Mutating a nanobody against the Mycoplasma ATP synthase epsilon chain

Target, the epsilon chain or possibly one domain of it: MTEDKNRTHLKIITPEGIFYDQPVSIVTVKTSEGYIGLQKGRVPIVGSIEISPLIIGTKGQDNYMDCAIAGGLLYADKDTVTIITDAVEEKSKIDINRAANEKLKAEKALKAQKDAAEILKLKFSLQKAINRINVGNR

Starting nanobody, numbered sequentially: DVQLQASGGGSVQAGGSLRLSCVASQNISRFVGMGWYRQVPGSQRERVALILAGYIYYAGSVEGRFTISRDNAKNSIYLQMNNLKPEDSAVYYCRAYHNGQYWGQGTQVTVSS

Folding the sequences together gives this model.
Amino acid sequence: MTEDKNRTHLKIITPEGIFYDQPVSIVTVKTSEGYIGLQKGRVPIVGSIEISPLIIGTKGQDNYMDCAIAGGLLYADKDTVTIITDAVEEKSKIDINRAANEKLKAEKALKAQKDAAEILKLKFSLQKAINRINVGNR
Amino acid sequence: DVQLQASGGGSVQAGGSLRLSCVASQNISRFVGMGWYRQVPGSQRERVALILAGYIYYAGSVEGRFTISRDNAKNSIYLQMNNLKPEDSAVYYCRAYHNGQYWGQGTQVTVSS
Repeated sequence: MTEDKNRTHLKIITPEGIFYDQPVSIVTVKTSEGYIGLQKGRVPIVGSIEISPLIIGTKGQDNYMDCAIAGGLLYADKDTVTIITDAVEEKSKIDINRAANEKLKAEKALKAQKDAAEILKLKFSLQKAINRINVGNR
Repeated sequence: DVQLQASGGGSVQAGGSLRLSCVASQNISRFVGMGWYRQVPGSQRERVALILAGYIYYAGSVEGRFTISRDNAKNSIYLQMNNLKPEDSAVYYCRAYHNGQYWGQGTQVTVSS
């Protein structure tokens, strides 16, 4: 049984509300340097989260969640992890068919687009859709 | 529900200064964070400065020139913008992170050469 002193407090904030607000044993996210586990006692870190899986806790624990996250801001210190993101979804709530349609739409649009700013937006949408499909199929 | 009221925008020559203010409708000491974003037409909003859980972040393009500050007694944050450049021209938005993510209305900043 994990004691509270061995947990870090995870809060995940989306535009619509608080997605998660509980003590957890670990949070696993992808940064530019690869996957990182955020636990109690962590040296403070601030950075960006890539479009990736987000794993909350350890499989088999009460507060375990397997999620797709569309990037975001990460702040962590010895006691807390704060994530601010535009989108995050738990695996079971991902509409894989819709994500597949969003992937196709982004791929088609990329073939026709020449504006650099629009290409970046479309690549983001494509990565987001691929990530949702990947997490949803786990 | 959080309402945010941004002000302080305007026109200024390159090298000049402006100070933006944002007043919240609720006690900001309870917020996870607050910050400033900016947007040029046709682009996504970009983060300029952020106070998050006591940590202060600046975009690289504004670091050393812009200063974000917070006054809990006035439920306000500020953005002091010094040595302004034409590329800083944008609509500036105040944002708050609390039980959701909230935006204020924008205030226009125009920096002329």

The site is largely hydrophobic strand surface, including target I13, V46, L73, Y75 and I84, with loop residue P15 and helical K121 also involved. All structures and binding changes here are computed, not measured. Mutations are in the nanobody, and the residues they touch are the target's. Each mutant is built on and compared with the reference, the best design so far.

Mutant 1. L52 in CDR2 rests on Y75 and I84, while Q101 in CDR3 hydrogen-bonds to the I13 and T85 backbone. Is predicted binding worse or better with L52W and Q101N? Result: Worse. No reliable pose emerges. Tryptophan may crowd the strands, or the shorter asparagine may miss the backbone.

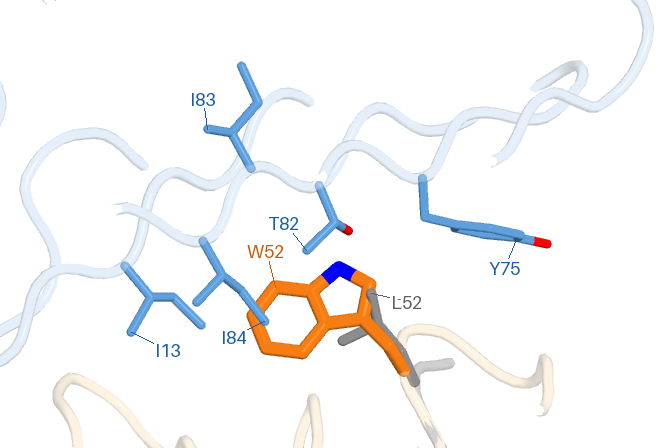
L52W on the reference pose near target Y75 and I84, with the old side chain gray, the new orange and target residues blue. These views use one predicted model apiece and draw its polar contacts as dashes; the text goes by what most predictions agree on, which may be fewer bonds.

Mutant 2. In CDR3, R95 has no lasting contact and N99 grazes G17 and I18. Up, down or flat: predicted binding after R95N and N99F? Result: Down. The model cannot place the nanobody with confidence, which the sparse original contacts do not explain.

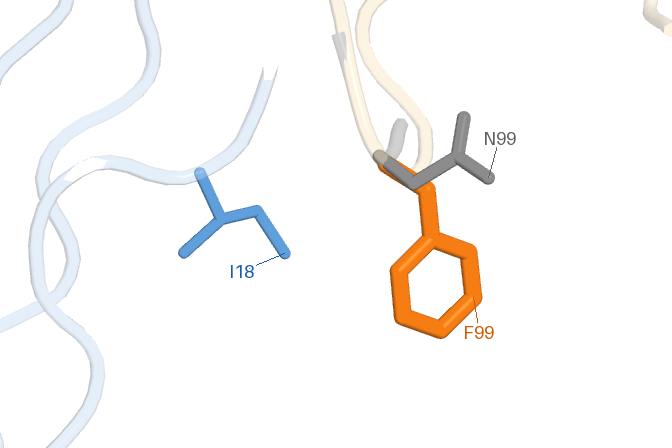
N99F on the reference pose near target I18.

Mutant 3. L52 lies against Y75 and I84, and CDR3's Y97 also meets I84. How would L52G and Y97L change modelled engagement? Result: They weaken it. The pose becomes uncertain, plausibly because both mutations strip away surface that covered I84.

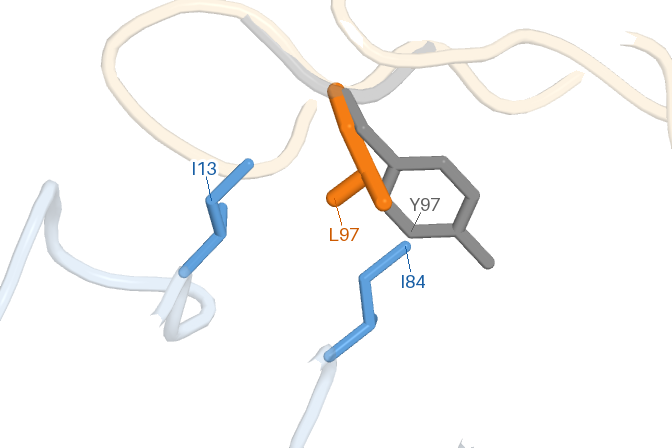
Y97L on the reference pose near target I13 and I84.

Mutant 4. A53 in CDR2 touches Y75, and N99 skims G17 and I18. Good or bad for predicted binding: A53K and N99D? Result: Good, by a large margin, and this becomes the reference. K53 stays on Y75, while D99 brushes I13, G17 and I18. Lysine's long hydrocarbon stem may cover the ring better, but the contacts change little and neither mutation can be credited alone.

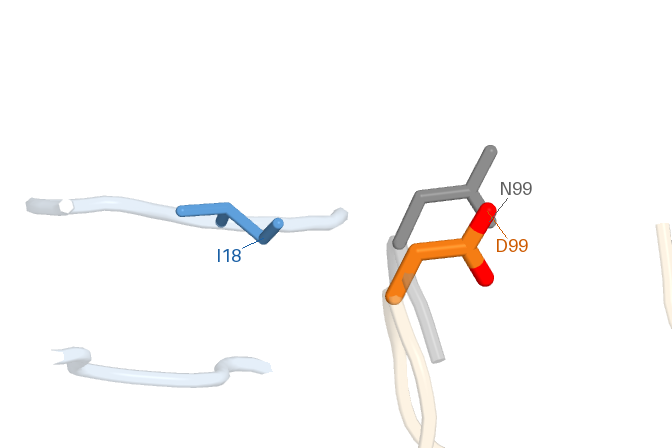
N99D beside target I18.

Mutant 5. R95 now grazes D86, and Q101 adds packing on T14, P15 and I84 to its hydrogen bonds. Is the R95Y, Q101N mutant predicted to hold on as well as the reference? Result: No, far less well. There is no dependable pose. A shortened amide may again miss the backbone, and a positive charge near D86 is also gone.

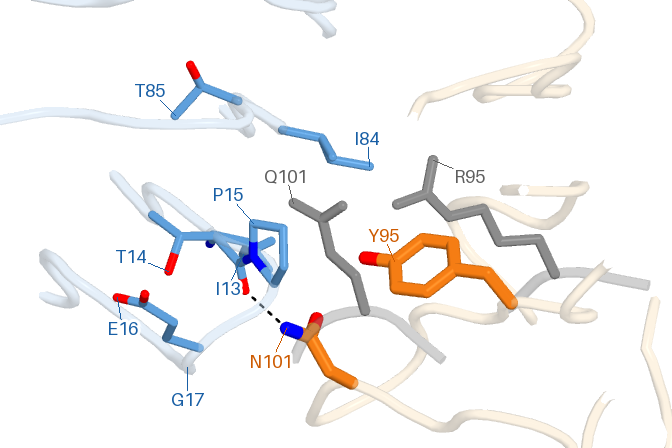
Q101N and R95Y with target I13, T14, P15 and T85.

Mutant 6. V32 in CDR1 sits on I13, and Y55 in CDR2 on V46. Is predicted binding worse or better with V32I and Y55F? Result: Much worse. Adding just a methyl group and removing a hydroxyl leaves the pose unresolved. Space beside I13 may be tight, though the contacts give no clear cause.

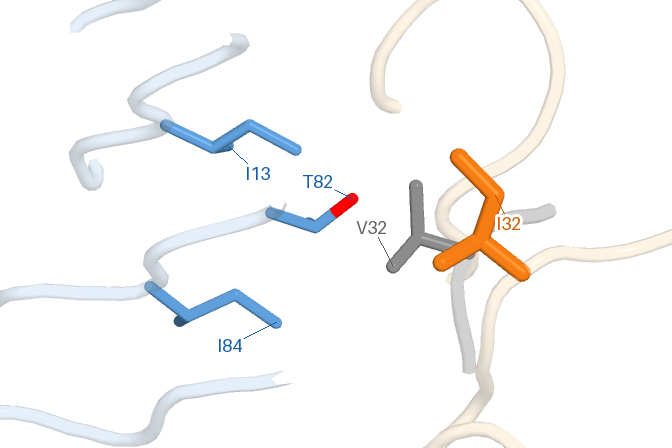
V32I near target I13, T82 and I84.

Mutant 7. K53 leans on Y75, and Y55 on V46. Up, down or flat: computed binding after K53G and Y55H? Result: Down. G53 makes a backbone hydrogen bond to Y75, and H55 touches V46 and Y75. These gains perhaps fail to replace the packing of the lysine stem.

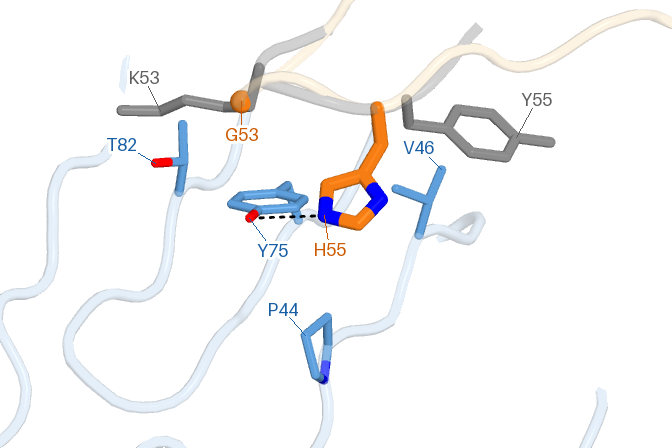
Y55H and K53G near target V46 and Y75.

Mutant 8. L52 packs against Y75, while D99 lightly touches I13, G17 and I18. How would L52F and D99Y change predicted engagement? Result: They weaken it greatly. No convincing pose is found. Aromatic rings have now accompanied two losses at each position, so either may be short of room.

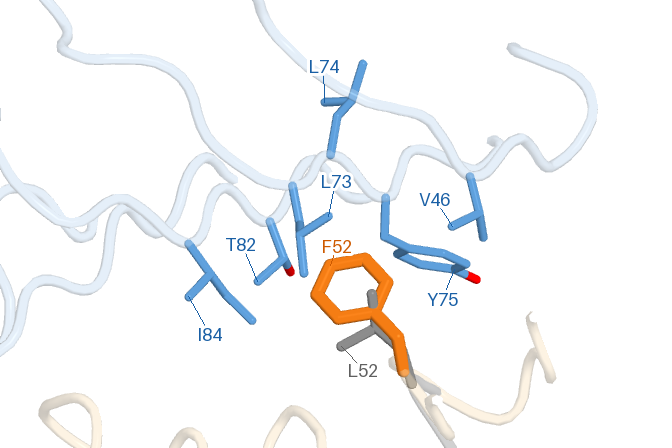
L52F near target L73, Y75 and I84.

Mutant 9. G100 in CDR3 skims I13, T14 and G17, next to the hydrogen-bonding Q101. Good or bad for modelled binding: G100F and Q101R? Result: Very bad. The placement is unreliable. Two bulky side chains may keep the loop from approaching the target backbone.

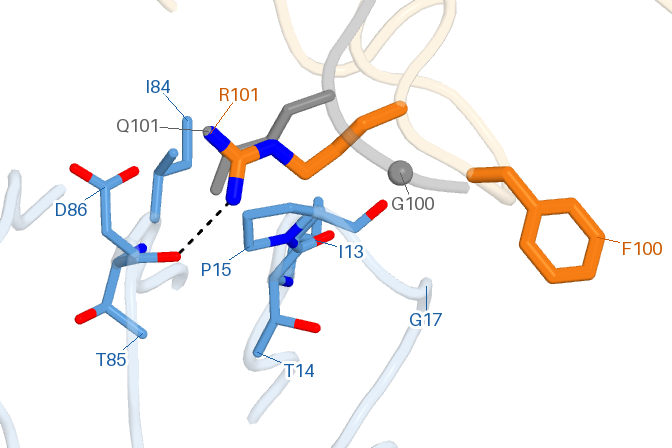
Q101R and G100F near target I13, T14, P15 and T85.

Mutant 10. H98 in CDR3 only brushes I13, whereas Q101 bonds to the I13 and T85 backbone. Is the H98T, Q101L mutant expected to hold on as well as the reference? Result: No, far less well. The nanobody shifts pose, with L101 on I13, G17 and I18, and T98 making no stable contact. Leucine's side chain cannot hydrogen-bond, which probably removes an anchor.

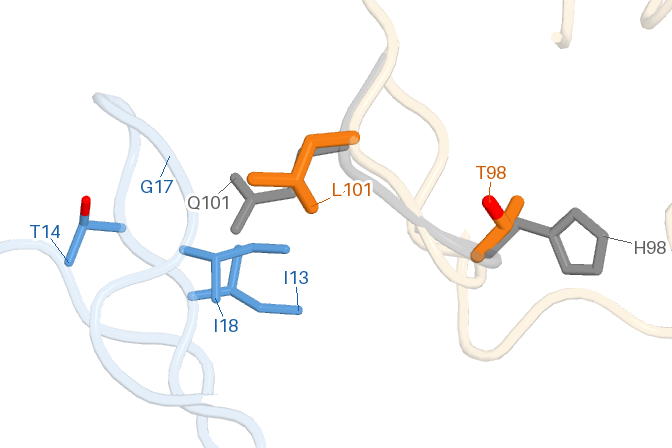
Q101L and H98T near target I13, G17 and I18, with the old nanobody laid onto the new pose.

Mutant 11. L52 and K53 both lie against Y75. Is predicted binding worse or better with L52N and K53R? Result: Much worse. The model settles on no trustworthy pose. A polar amide likely suits this hydrophobic patch poorly, although the broader arginine could also be responsible.

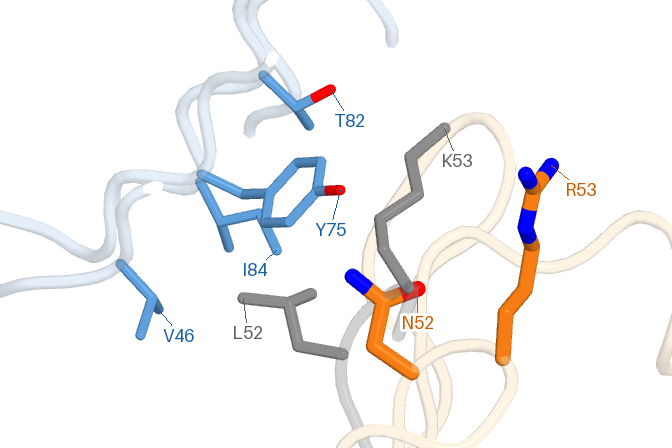
L52N and K53R on the reference pose near target V46, Y75 and I84.

Mutant 12. L50 in CDR2 grazes L73, and Y55 rests on V46. Up, down or flat: predicted binding after L50F and Y55T? Result: Down. F50 packs against L73, and T55 reaches both V46 and Y75, so the contacts do not account for the decline.

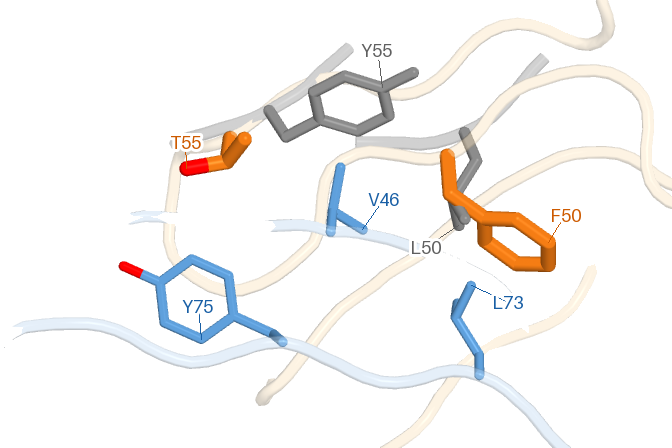
Y55T and L50F with target V46, L73 and Y75.

Mutant 13. Y55 touches V46, while Y57, also in CDR2, has no persistent partner. How would Y55R and Y57L change computed engagement? Result: They strengthen it, giving a new reference. R55 lies on Y75 and L57 takes over V46, although framework R47 loses contact with L73. Leucine against valine is a natural hydrophobic match, and this division of work may explain the gain.

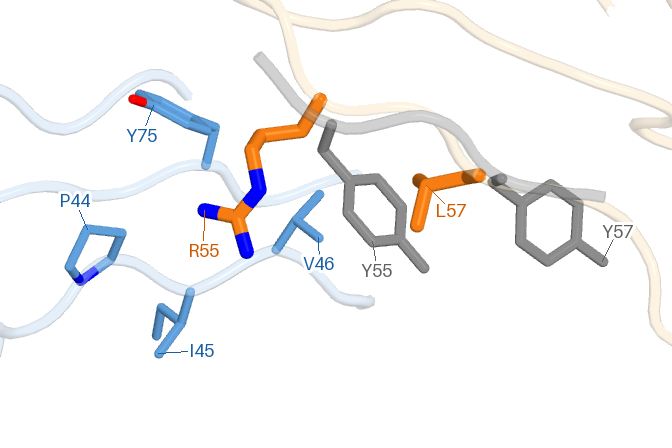
Y55R and Y57L near target V46 and Y75.

Mutant 14. L52 meets Y75, and G100 passes close to I13, T14 and G17. Good or bad for predicted binding: L52V and G100L? Result: Very bad. V52 keeps Y75, and L100 touches E16. R47 gains a hydrogen bond to S48 and R95 a salt bridge to D86, but Y97 loses L73 and Q101 loses I84. Bulk at 100 may displace CDR3, giving up packing that the polar contacts do not repay.

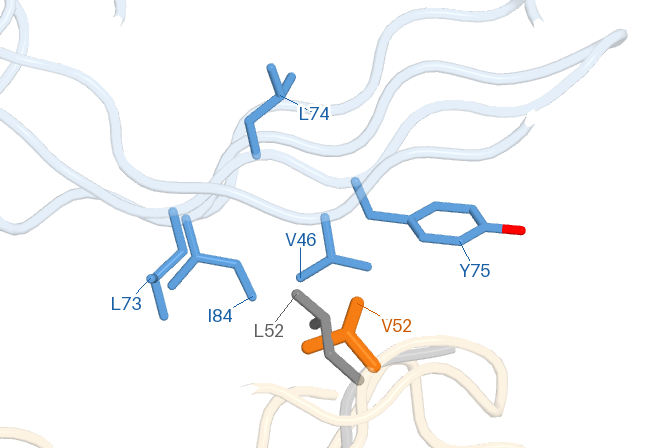
L52V near target V46, L73, Y75 and I84.

Mutant 15. R55 rests on Y75, and L57 on V46. Is the R55K, L57F mutant predicted to hold on as well as the reference? Result: No, less well. Both new residues touch V46, and R95 forms a salt bridge to D86. The loss of Y75 contact at 55 may contribute, or phenylalanine may fit less neatly than leucine.

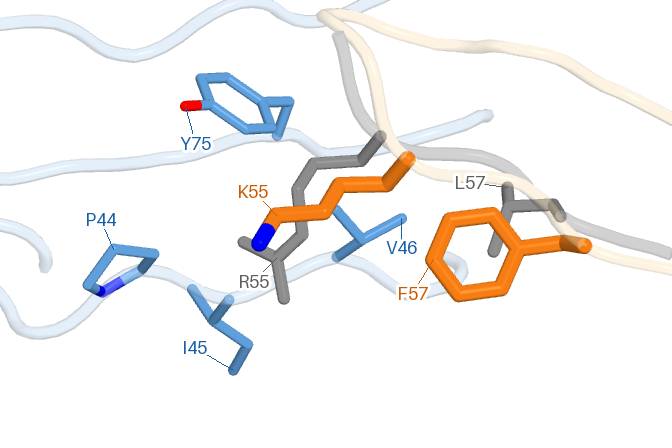
R55K and L57F near target V46 and Y75.

Mutant 16. R55 lies on Y75, and D99 skims G17 and I18. Is modelled binding worse or better with R55K and D99E? Result: Worse. K55 touches V46 and Y75, and E99 packs on I18. Both K55 mutants fall behind, with or without Y75 contact, suggesting that positive charge alone is not what this position needs.

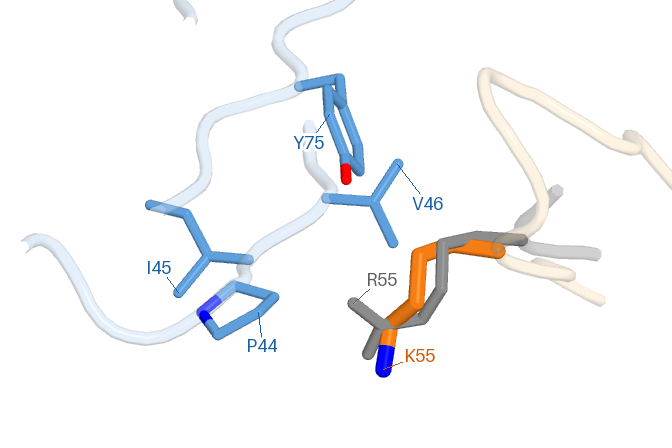
R55K beside target V46 and Y75.

Mutant 17. R55 touches Y75, while Y97 covers L73 and I84. Up, down or flat: predicted binding after R55V and Y97F? Result: Up, and this becomes the reference. V55 packs on V46 and Y75, and F97 keeps L73 and I84. Shedding a charge and a hydroxyl plausibly suits these nonpolar surfaces, though either mutation could be responsible.

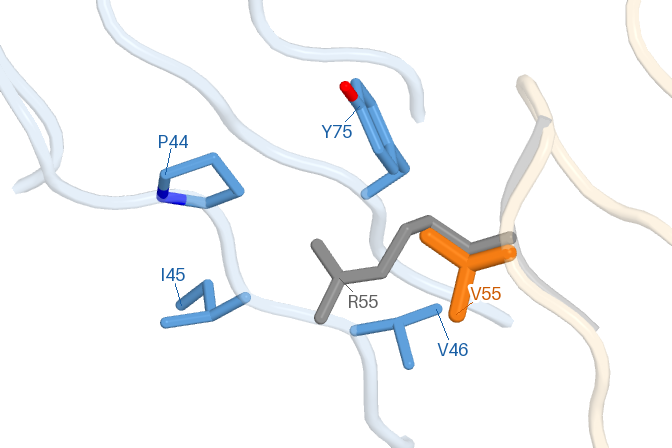
R55V beside target V46 and Y75.

Mutant 17 is the best overall, with a confidently modelled interface and far better predicted binding than the start. It carries A53K, Y55V, Y57L, Y97F and N99D.

Final nanobody: DVQLQASGGGSVQAGGSLRLSCVASQNISRFVGMGWYRQVPGSQRERVALILKGVILYAGSVEGRFTISRDNAKNSIYLQMNNLKPEDSAVYYCRAFHDGQYWGQGTQVTVSS

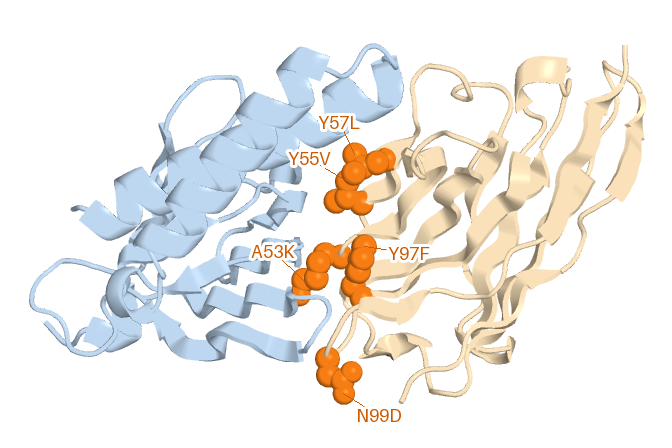
The final complex, with the target pale blue, the nanobody pale orange and side chains that differ from the start as orange spheres.

What does this target want? The predictions favor hydrophobic cover of its strands: nanobody L52 and the stem of K53 on target Y75, compact V55 and L57 around target V46, aromatic F97 on target L73 and I84, and V32 on target I13. They also favor a glutamine at nanobody 101, able to hydrogen-bond to the backbone of target I13 and T85. Framework Q44 retains its contact with target K121.

The predictions argue against replacing nanobody L52 or Q101, adding bulk at G100, placing a ring at 99, or trading hydrophobic packing for extra polar contacts. Because every mutant changes two residues, these preferences remain inferences from pairs.